# Nanobody design against bacterial TsaB

A glutamate on a helix, with hydrophobic side chains close by, marks the site considered here on bacterial TsaB, the dimerization subunit of the tRNA threonylcarbamoyltransferase complex. The binder is a nanobody (VHH). All structures and binding outcomes below are computed, and none comes from an assay.

Target sequence: MNFISIDAVTEKSNISLFINNKCVSEYNDCKNSSHLPAAIKLCMQKNNLNLKELDYIAVTIGPGSYTGIRVGLSISQGIAYSLSIPIVPINTMDFLFCSSALIGDEDKIIGFPSYGNKLIYFSVINGVRSENKVVDVKLLKDKRIYGAHLDRFDKVINYKEIDISSKLIGIYSIENYSELSTNEMSKVAPVYLDLYGVQIND

Starting nanobody: EVKLVESGGGLVQPGGSLRLSCAASGSTDDINVMGWYRQTPGKQRDLVADIKLFGLRTYGDSVKGRFTISRDNTKNTVYLQMNSLKPEDTAVYYCYGKELDGSEYWGQGTQVTVSS

The predicted pose of the binder on its target:
């Protein structure tokens, strides 16, 4: 399949172009919504691919940057609607869980930044994922936390990075296409961080 | 070029366990599936188990619940934990790798023998 994958987890969006399920181009410098459509067009022109040849669009839907997630999803929905192709919406925490299985079988804590000094996390114990929790990072002091974009907490936790990229999001979309792909764009919504703090079961 | 090297085969009694390992080296960046096939003389290779980059596992019906596949991307290595081994599990076990473009790679095979 030919597709675009969009990593919009942060304010800086990244895209990859896949032709016949192989990543042929990456663009890592998309800083705002006006640049993302131009970056897509450039990647496709550089590889001599017409927009009509796209089979789907993969996009992260969160949790993540409020602006990044909204812009990435809106652009994906607009292109997919105009081409009558599906989207593959990708949950950031589900991606991190699946990625964490590849770094060993040990029990783990998987985290992602929330607002302020908080993070969202879950545990993987005997391969079983817990519910998501949102806590102040100080409650996880000196614990080993695997995850992404936790750099600002390096002084408090023992941070171990899990890679997120538009290339990896694209590969994830290939593996999960049958389960995640949808033509019902209006039913796809961003996954926002809970603004009321610890609303998830402790 | 990708090279796959198996280890961990051998002789074991019925009900016993073995752990196979397969290390990938070379141009491994595009390999998204790793796994195991097995072959008895005069038969085709049968899927034992595979694992995709993000942890999706497939098992052959005859090994489901007894065998567990796992993958360590930091070592480019796939493992097959084989429990409750039966004489019917006796075969040459081949590591395989597959790229997104469909290119396939095979190891040399390791013998597993289950007998009293």
């Amino acid at each position: 399949m030919n597709f675009i994958s969009i990593d919009a987890v942060t304010e800086k969006s990244n895209i990859s172009l896949f032709i016949n399920n192989k990543c042929v181009s990456e663009y890592n410098d998309c800083k705002n919504s006006s640049h993302l459509p131009a970056a897509i067009k450039l990647c496709m022109q550089k590889n001599n691919l017409n927009l009509k040849e796209l089979d789907y669009i993969a996009v992260t839907i969160g949790p993540g940057s409020y602006t990044g997630i909204r812009v990435g999803l809106s652009i994906s929905q607009g292109i997919a609607y105009s081409l009558s192709i599906p989207i593959v919406p990708i949950n950031t925490m589900d991606f991190l869980f699946c990625s964490s299985a590849l770094i060993g079988d040990e029990d783990k804590i998987i985290g992602f930044p929330s607002y302020g000094n908080k993070l969202i996390y879950f545990s993987v114990i005997n391969g079983v994922r817990s519910e998501n929790k949102v806590v102040d990072v100080k409650l996880l002091k000196d614990k080993r936390i695997y995850g992404a974009h936790l750099d600002r907490f390096d002084k408090v936790i023992n941070y171990k990075e899990i890679d997120i990229s538009s290339k990896l999001i694209g590969i994830y979309s290939i593996e999960n296409y049958s389960e995640l792909s949808t033509n019902e764009m209006s039913k796809v919504a961003p996954v926002y961080l809970d603004l009321y703090g610890v609303q998830i079961n402790d | 070029e990708v090279k796959l090297v198996e280890s961990g085969g051998g002789l074991v009694q019925p009900g016993g366990s073995l752990r196979l390992s397969c290390a990938a080296s070379g141009s491994t960046d595009d390999i998204n599936v790793m796994g195991w096939y097995r072959q008895t003389p005069g038969k085709q290779r049968d899927l034992v188990a595979d694992i995709k980059l993000f942890g999706l596992r497939t098992y052959g019906d005859s090994v489901k619940g007894r065998f567990t596949i796992s993958r360590d991307n930091t070592k480019n290595t796939v493992y097959l934990q084989m429990n409750s081994l039966k004489p019917e599990d006796t075969a040459v076990y081949y590591c395989y790798g597959k790229e997104l473009d469909g290119s396939e790679y095979w190891g040399q095979g390791t013998q597993v023998t289950v007998s009293s």

Residues are numbered sequentially along each chain, without an antibody numbering scheme. The glutamate is target E175. In the starting model, binder K52 packs against it, while the backbone of binder L53 and F54 hydrogen-bonds to it. Each candidate makes one change to the baseline, the best design so far, which is initially the starting nanobody.

## K52L

K52L versus the baseline: weaker predicted binding. Binder K52, in CDR2, lies against target E175, but with leucine the complex cannot be modelled confidently. A branched, uncharged side chain may be a poor substitute for lysine beside a carboxylate.

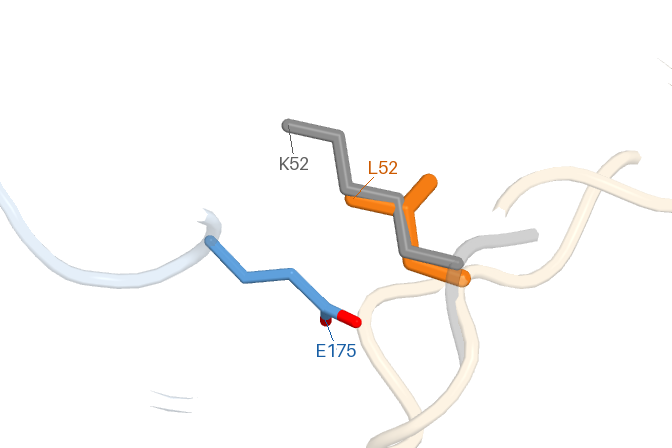
K52L beside target E175, with the old side chain in gray, the new one in orange and target residues in blue. Here and below, any dashes link polar atoms that lie close in one sampled model; some don't hold up in repeat predictions, and the text doesn't count them.

## K52E

The predicted outcome for K52E, compared with the baseline, is a loss. Acid replaces base next to target E175, and no reliable binding mode emerges. Both replacements remove the positive charge, which suggests that it matters even though the modelled lysine forms no salt bridge.

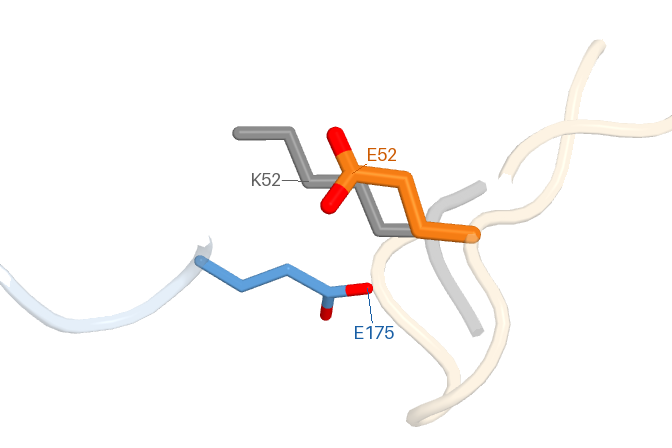
K52E with target E175.

## G55I

G55I appears to impair binding in the model. Binder G55, in CDR2, only grazes target L102 and E175. Isoleucine leaves the nanobody without a convincing placement, perhaps because its branched side chain crowds or restricts the loop.

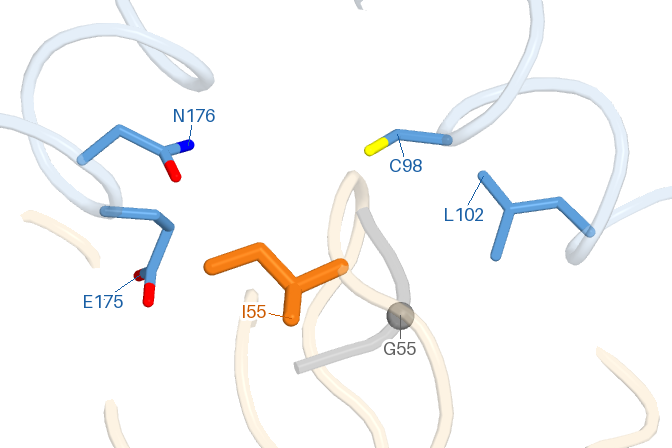
G55I among target C98, L102, E175 and N176.

## G55E

The G55E substitution reduces predicted affinity. Glycine's light contact gives way to an uncertain complex. Glutamate is flexible and polar where isoleucine is neither, so the difficulty may lie in adding any side chain here.

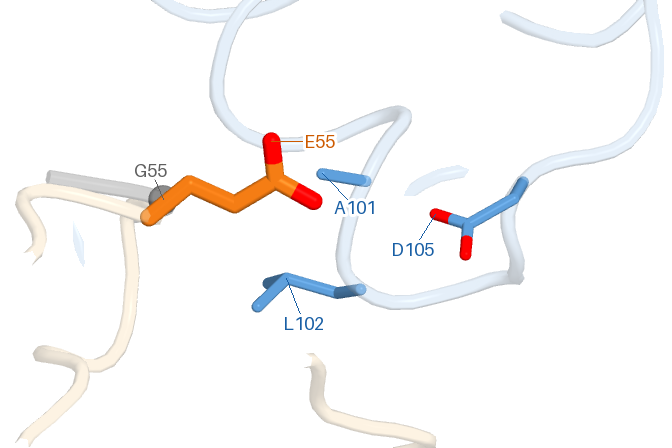
G55E near target A101, L102 and D105.

## F54L

It seems that F54L, placed in the baseline, is unfavorable to predicted binding. Binder F54 extends from CDR2 onto target F95, S99, L168, I171, Y172 and E175, a largely hydrophobic patch. Leucine keeps the nonpolar character but yields no dependable pose, so hydrophobicity alone is apparently insufficient.

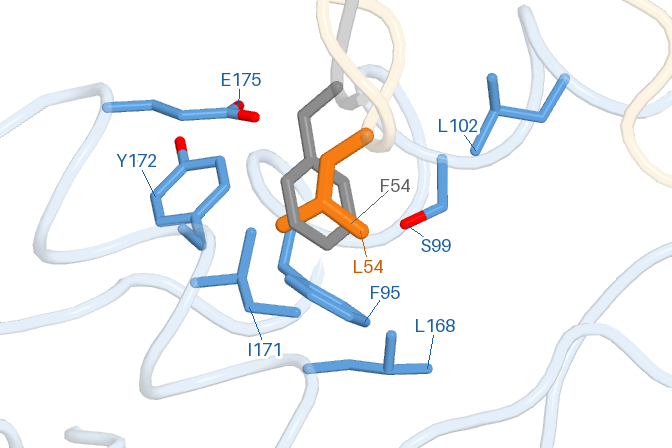
F54L with target F95, S99, L168, I171, Y172 and E175.

## D101P

D101P versus the baseline: roughly equivalent in predicted binding. Binder D101, in CDR3, just brushes target K22, whereas proline packs against both N21 and K22. The added contact brings no clear benefit, and the baseline keeps aspartate.

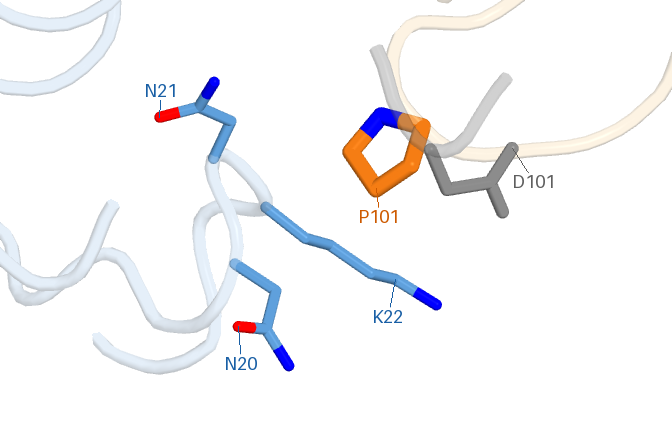
D101P beside target N20, N21 and K22.

## F54H

For F54H, the computed outcome relative to the baseline is a loss. Histidine retains a flat ring, yet the model no longer settles on a binding arrangement. Its smaller, more polar ring may be unable to reproduce phenylalanine's packing against target L168, I171 and Y172.

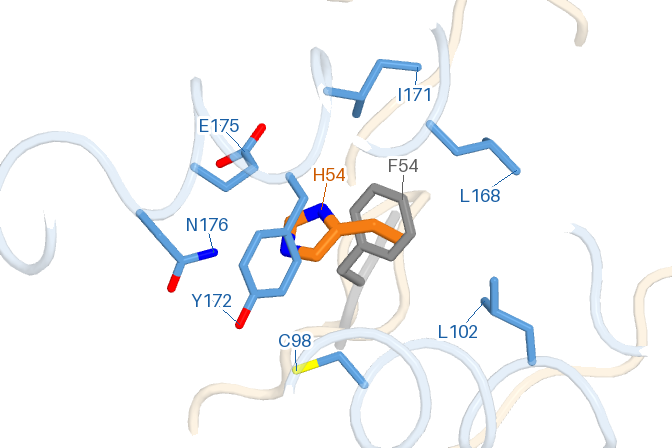
F54H with target L102, L168, I171, Y172 and E175.

## G55Y

G55Y appears to weaken modelled binding. A large aromatic replaces the glycine skimming target L102 and E175, and the placement becomes unreliable. This fits a shortage of room, or a backbone shape that favors glycine.

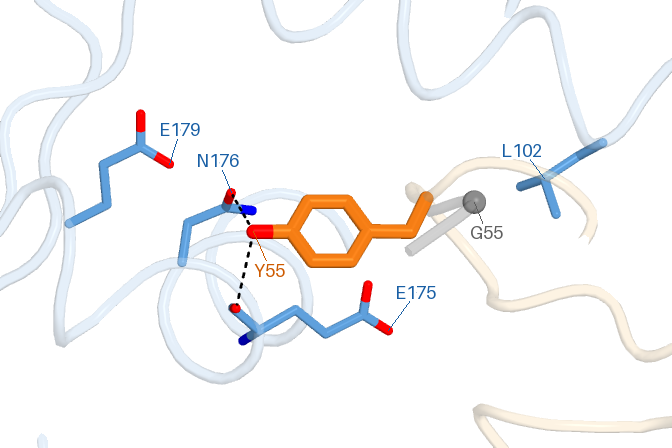
G55Y near target L102, E175, N176 and E179.

## G55D

The G55D substitution lowers expected affinity. Even this short side chain, near target L102, leaves the docking unresolved. With hydrophobic, aromatic and acidic replacements all faring worse, glycine's small size or backbone freedom is the likeliest common explanation.

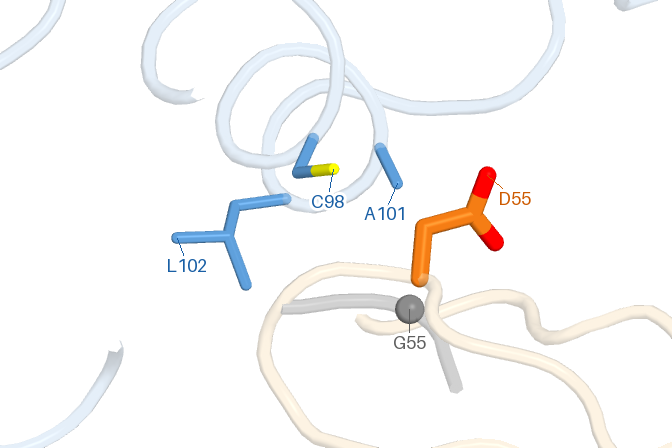
G55D near target C98, A101 and L102.

## L100W

Placed in the baseline, L100W seems unfavorable to predicted binding. Binder L100, in CDR3, rests on target I171. Tryptophan offers more hydrophobic surface but gives no credible complex, possibly because the space cannot hold its double ring.

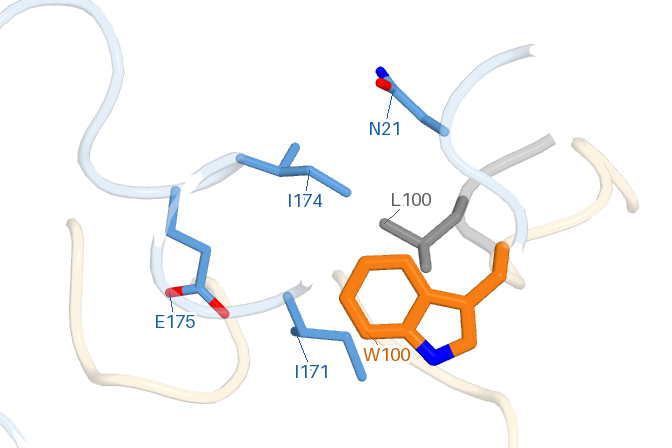
L100W with target N21, I171, I174 and E175.

## F54E

F54E versus the baseline: weaker computed binding. Phenylalanine's broad contact is replaced by an arrangement too uncertain to interpret. A carboxylate is plausibly ill suited to a hydrophobic patch bordered by the like-charged target E175.

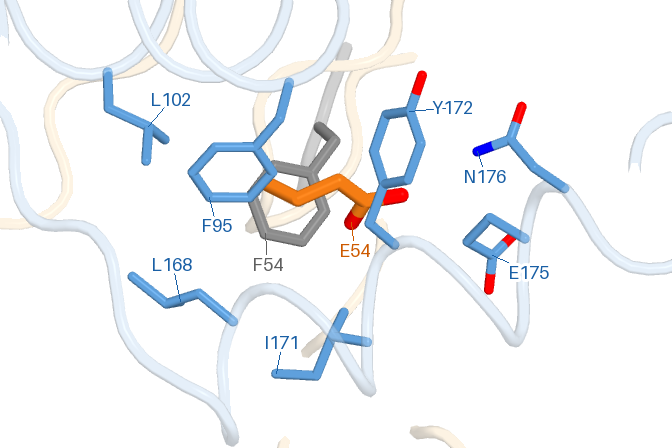
F54E with target F95, L168, I171, Y172 and E175.

## L100G

The predicted outcome for L100G, against the baseline, is a gain. Leucine's packing on target I171 disappears, and glycine only lightly meets target N20 and N21.

Other contacts rearrange. Binder N32 now packs on I171, the backbone of binder D29 hydrogen-bonds to target K167, and binder E99 forms a salt bridge with target K22. Binder L53 loses its contact with target L102. Removing bulk probably lets the neighboring loops seat better. L100G joins the baseline.

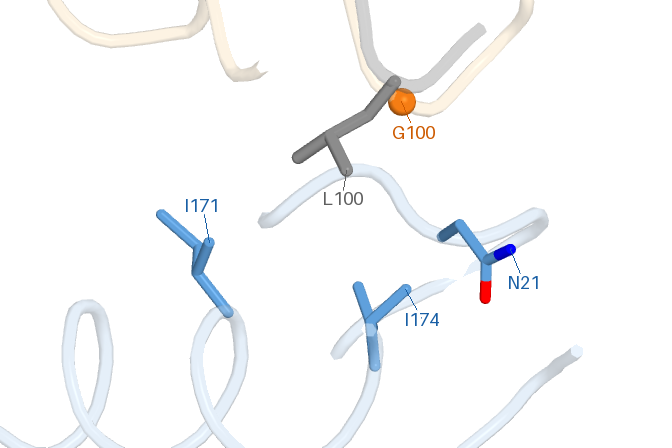
L100G with target N21, I171 and I174.

## L56K

L56K appears to improve predicted binding. Binder L56, in CDR2, makes only marginal contact with target E175, while lysine forms a salt bridge with E179, about one helical turn further along. A long, positive side chain suits this acidic face, which likely explains the gain. The baseline now carries L100G/L56K.

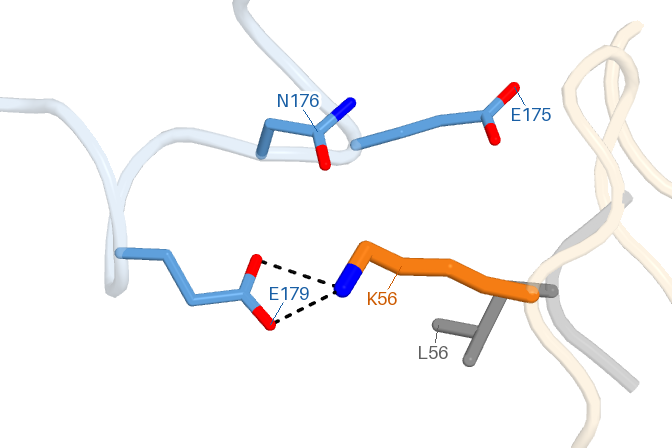
L56K beside target E175, N176 and E179.

## D101Y

The D101Y substitution reduces modelled affinity. In the current baseline, binder D101 packs on target K22 and forms a salt bridge with it. Tyrosine packs on target N20 instead, and the bridge from binder E99 to K22 also disappears. Losing these charge pairs is the probable cost. The earlier, neutral D101P had no such bridge to break.

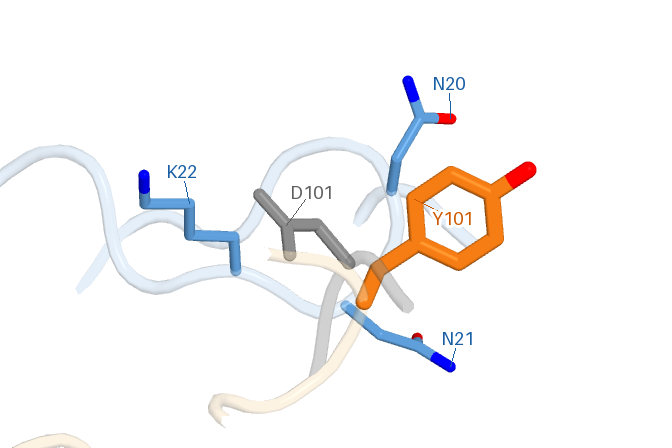
D101Y with target N20, N21 and K22.

## G100H

It seems that G100H, introduced into the baseline, is unfavorable to expected binding. Histidine packs on target N21 and I174, where glycine makes little contact. Binder L53 regains target L102, but binder D101 stops packing on target K22. As with leucine and tryptophan, bulk here may disturb the fit around it. Glycine stays.

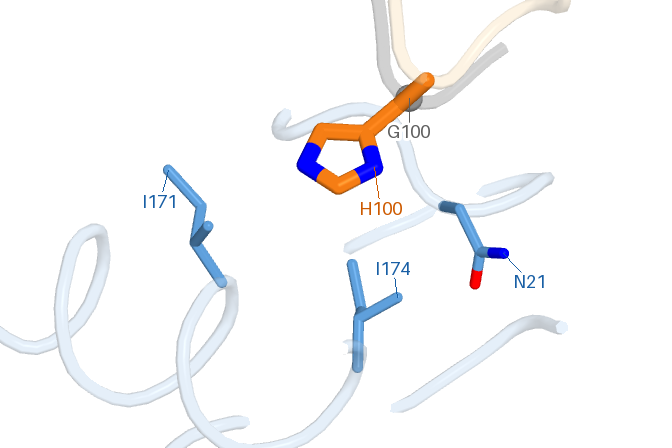
G100H with target N21, I171 and I174.

## F54G

F54G versus the baseline: stronger predicted binding. Binder position 54 gives up all its packing on target F95, C98, S99, L168, I171, Y172 and E175, keeping only the backbone hydrogen bond to E175.

The nanobody shifts. Binder R19 gains a salt bridge with target D105, and binder I51 and R57 pack on target A101 and F97, respectively. The salt bridges from binder D30 to target K167 and from binder E99 to target K22 are lost, as is binder D101's packing on K22.

Removing the side chain may permit a placement that leucine, histidine and glutamate do not. Those were tried before L100G/L56K, however, so the background could also matter. F54G is carried forward.

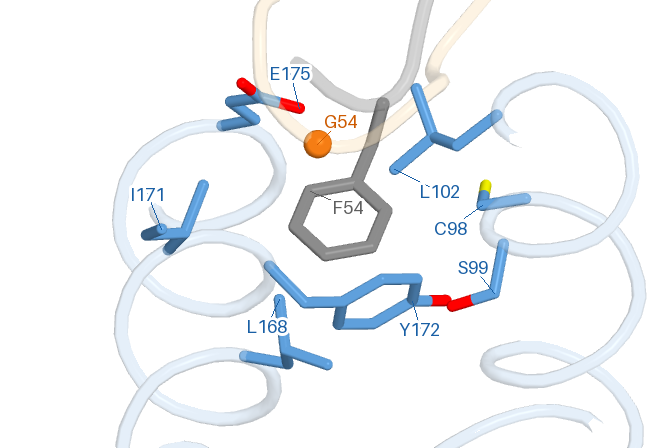
F54G with target C98, S99, L168, I171, Y172 and E175.

## The resulting design

The best design overall is F54G/L56K/L100G. Its predicted binding is far better than that of the starting nanobody, and its interface is modelled with confidence.

Final sequence: EVKLVESGGGLVQPGGSLRLSCAASGSTDDINVMGWYRQTPGKQRDLVADIKLGGKRTYGDSVKGRFTISRDNTKNTVYLQMNSLKPEDTAVYYCYGKEGDGSEYWGQGTQVTVSS

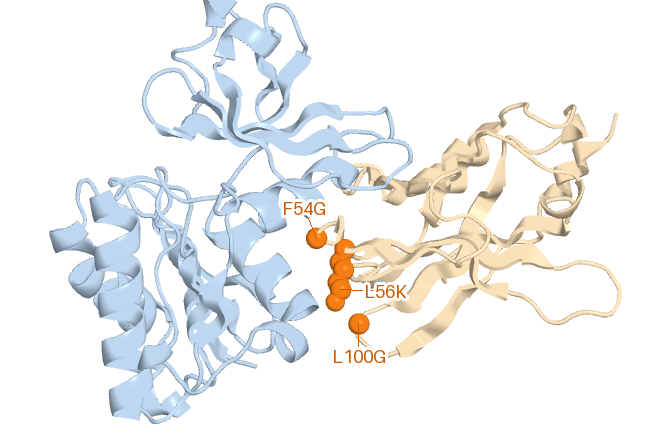
The whole final complex, with the target in pale blue, the binder in pale orange and side chains that differ from the start as orange spheres.

## What the predictions favor

The predictions favor a CDR2 built around target E175. Binder K52 packs against it, and the backbone of L53 and G54 hydrogen-bonds to it. Binder K56 hydrogen-bonds to the E175 backbone and pairs with target E179. Long, basic side chains are preferred at 52 and 56.

The rest of the final interface relies heavily on the framework, although these positions were not varied. Binder R19 supplies a positive partner for target D105, and the small hydroxyl residues S70 and T68 hydrogen-bond to D105 and the G127 backbone, respectively. Binder R71 pairs backbone to backbone with target A101 and packs on L102, while binder N83 hydrogen-bonds to target N126. From the loops, binder I51 and R57 cover target A101 and F97, and the acidic binder D29 pairs with target K22.

Glycine is favored at binder positions 54, 55 and 100, with the evidence at 54 tied to the shifted pose. The changes to avoid are removing the positive charge at 52, adding a side chain at 55, putting leucine, histidine or glutamate at 54, adding bulk at 100, and placing tyrosine at 101. On this target, more contact from one side chain is a poor guide to predicted binding, and room for the whole nanobody to settle appears to count for more.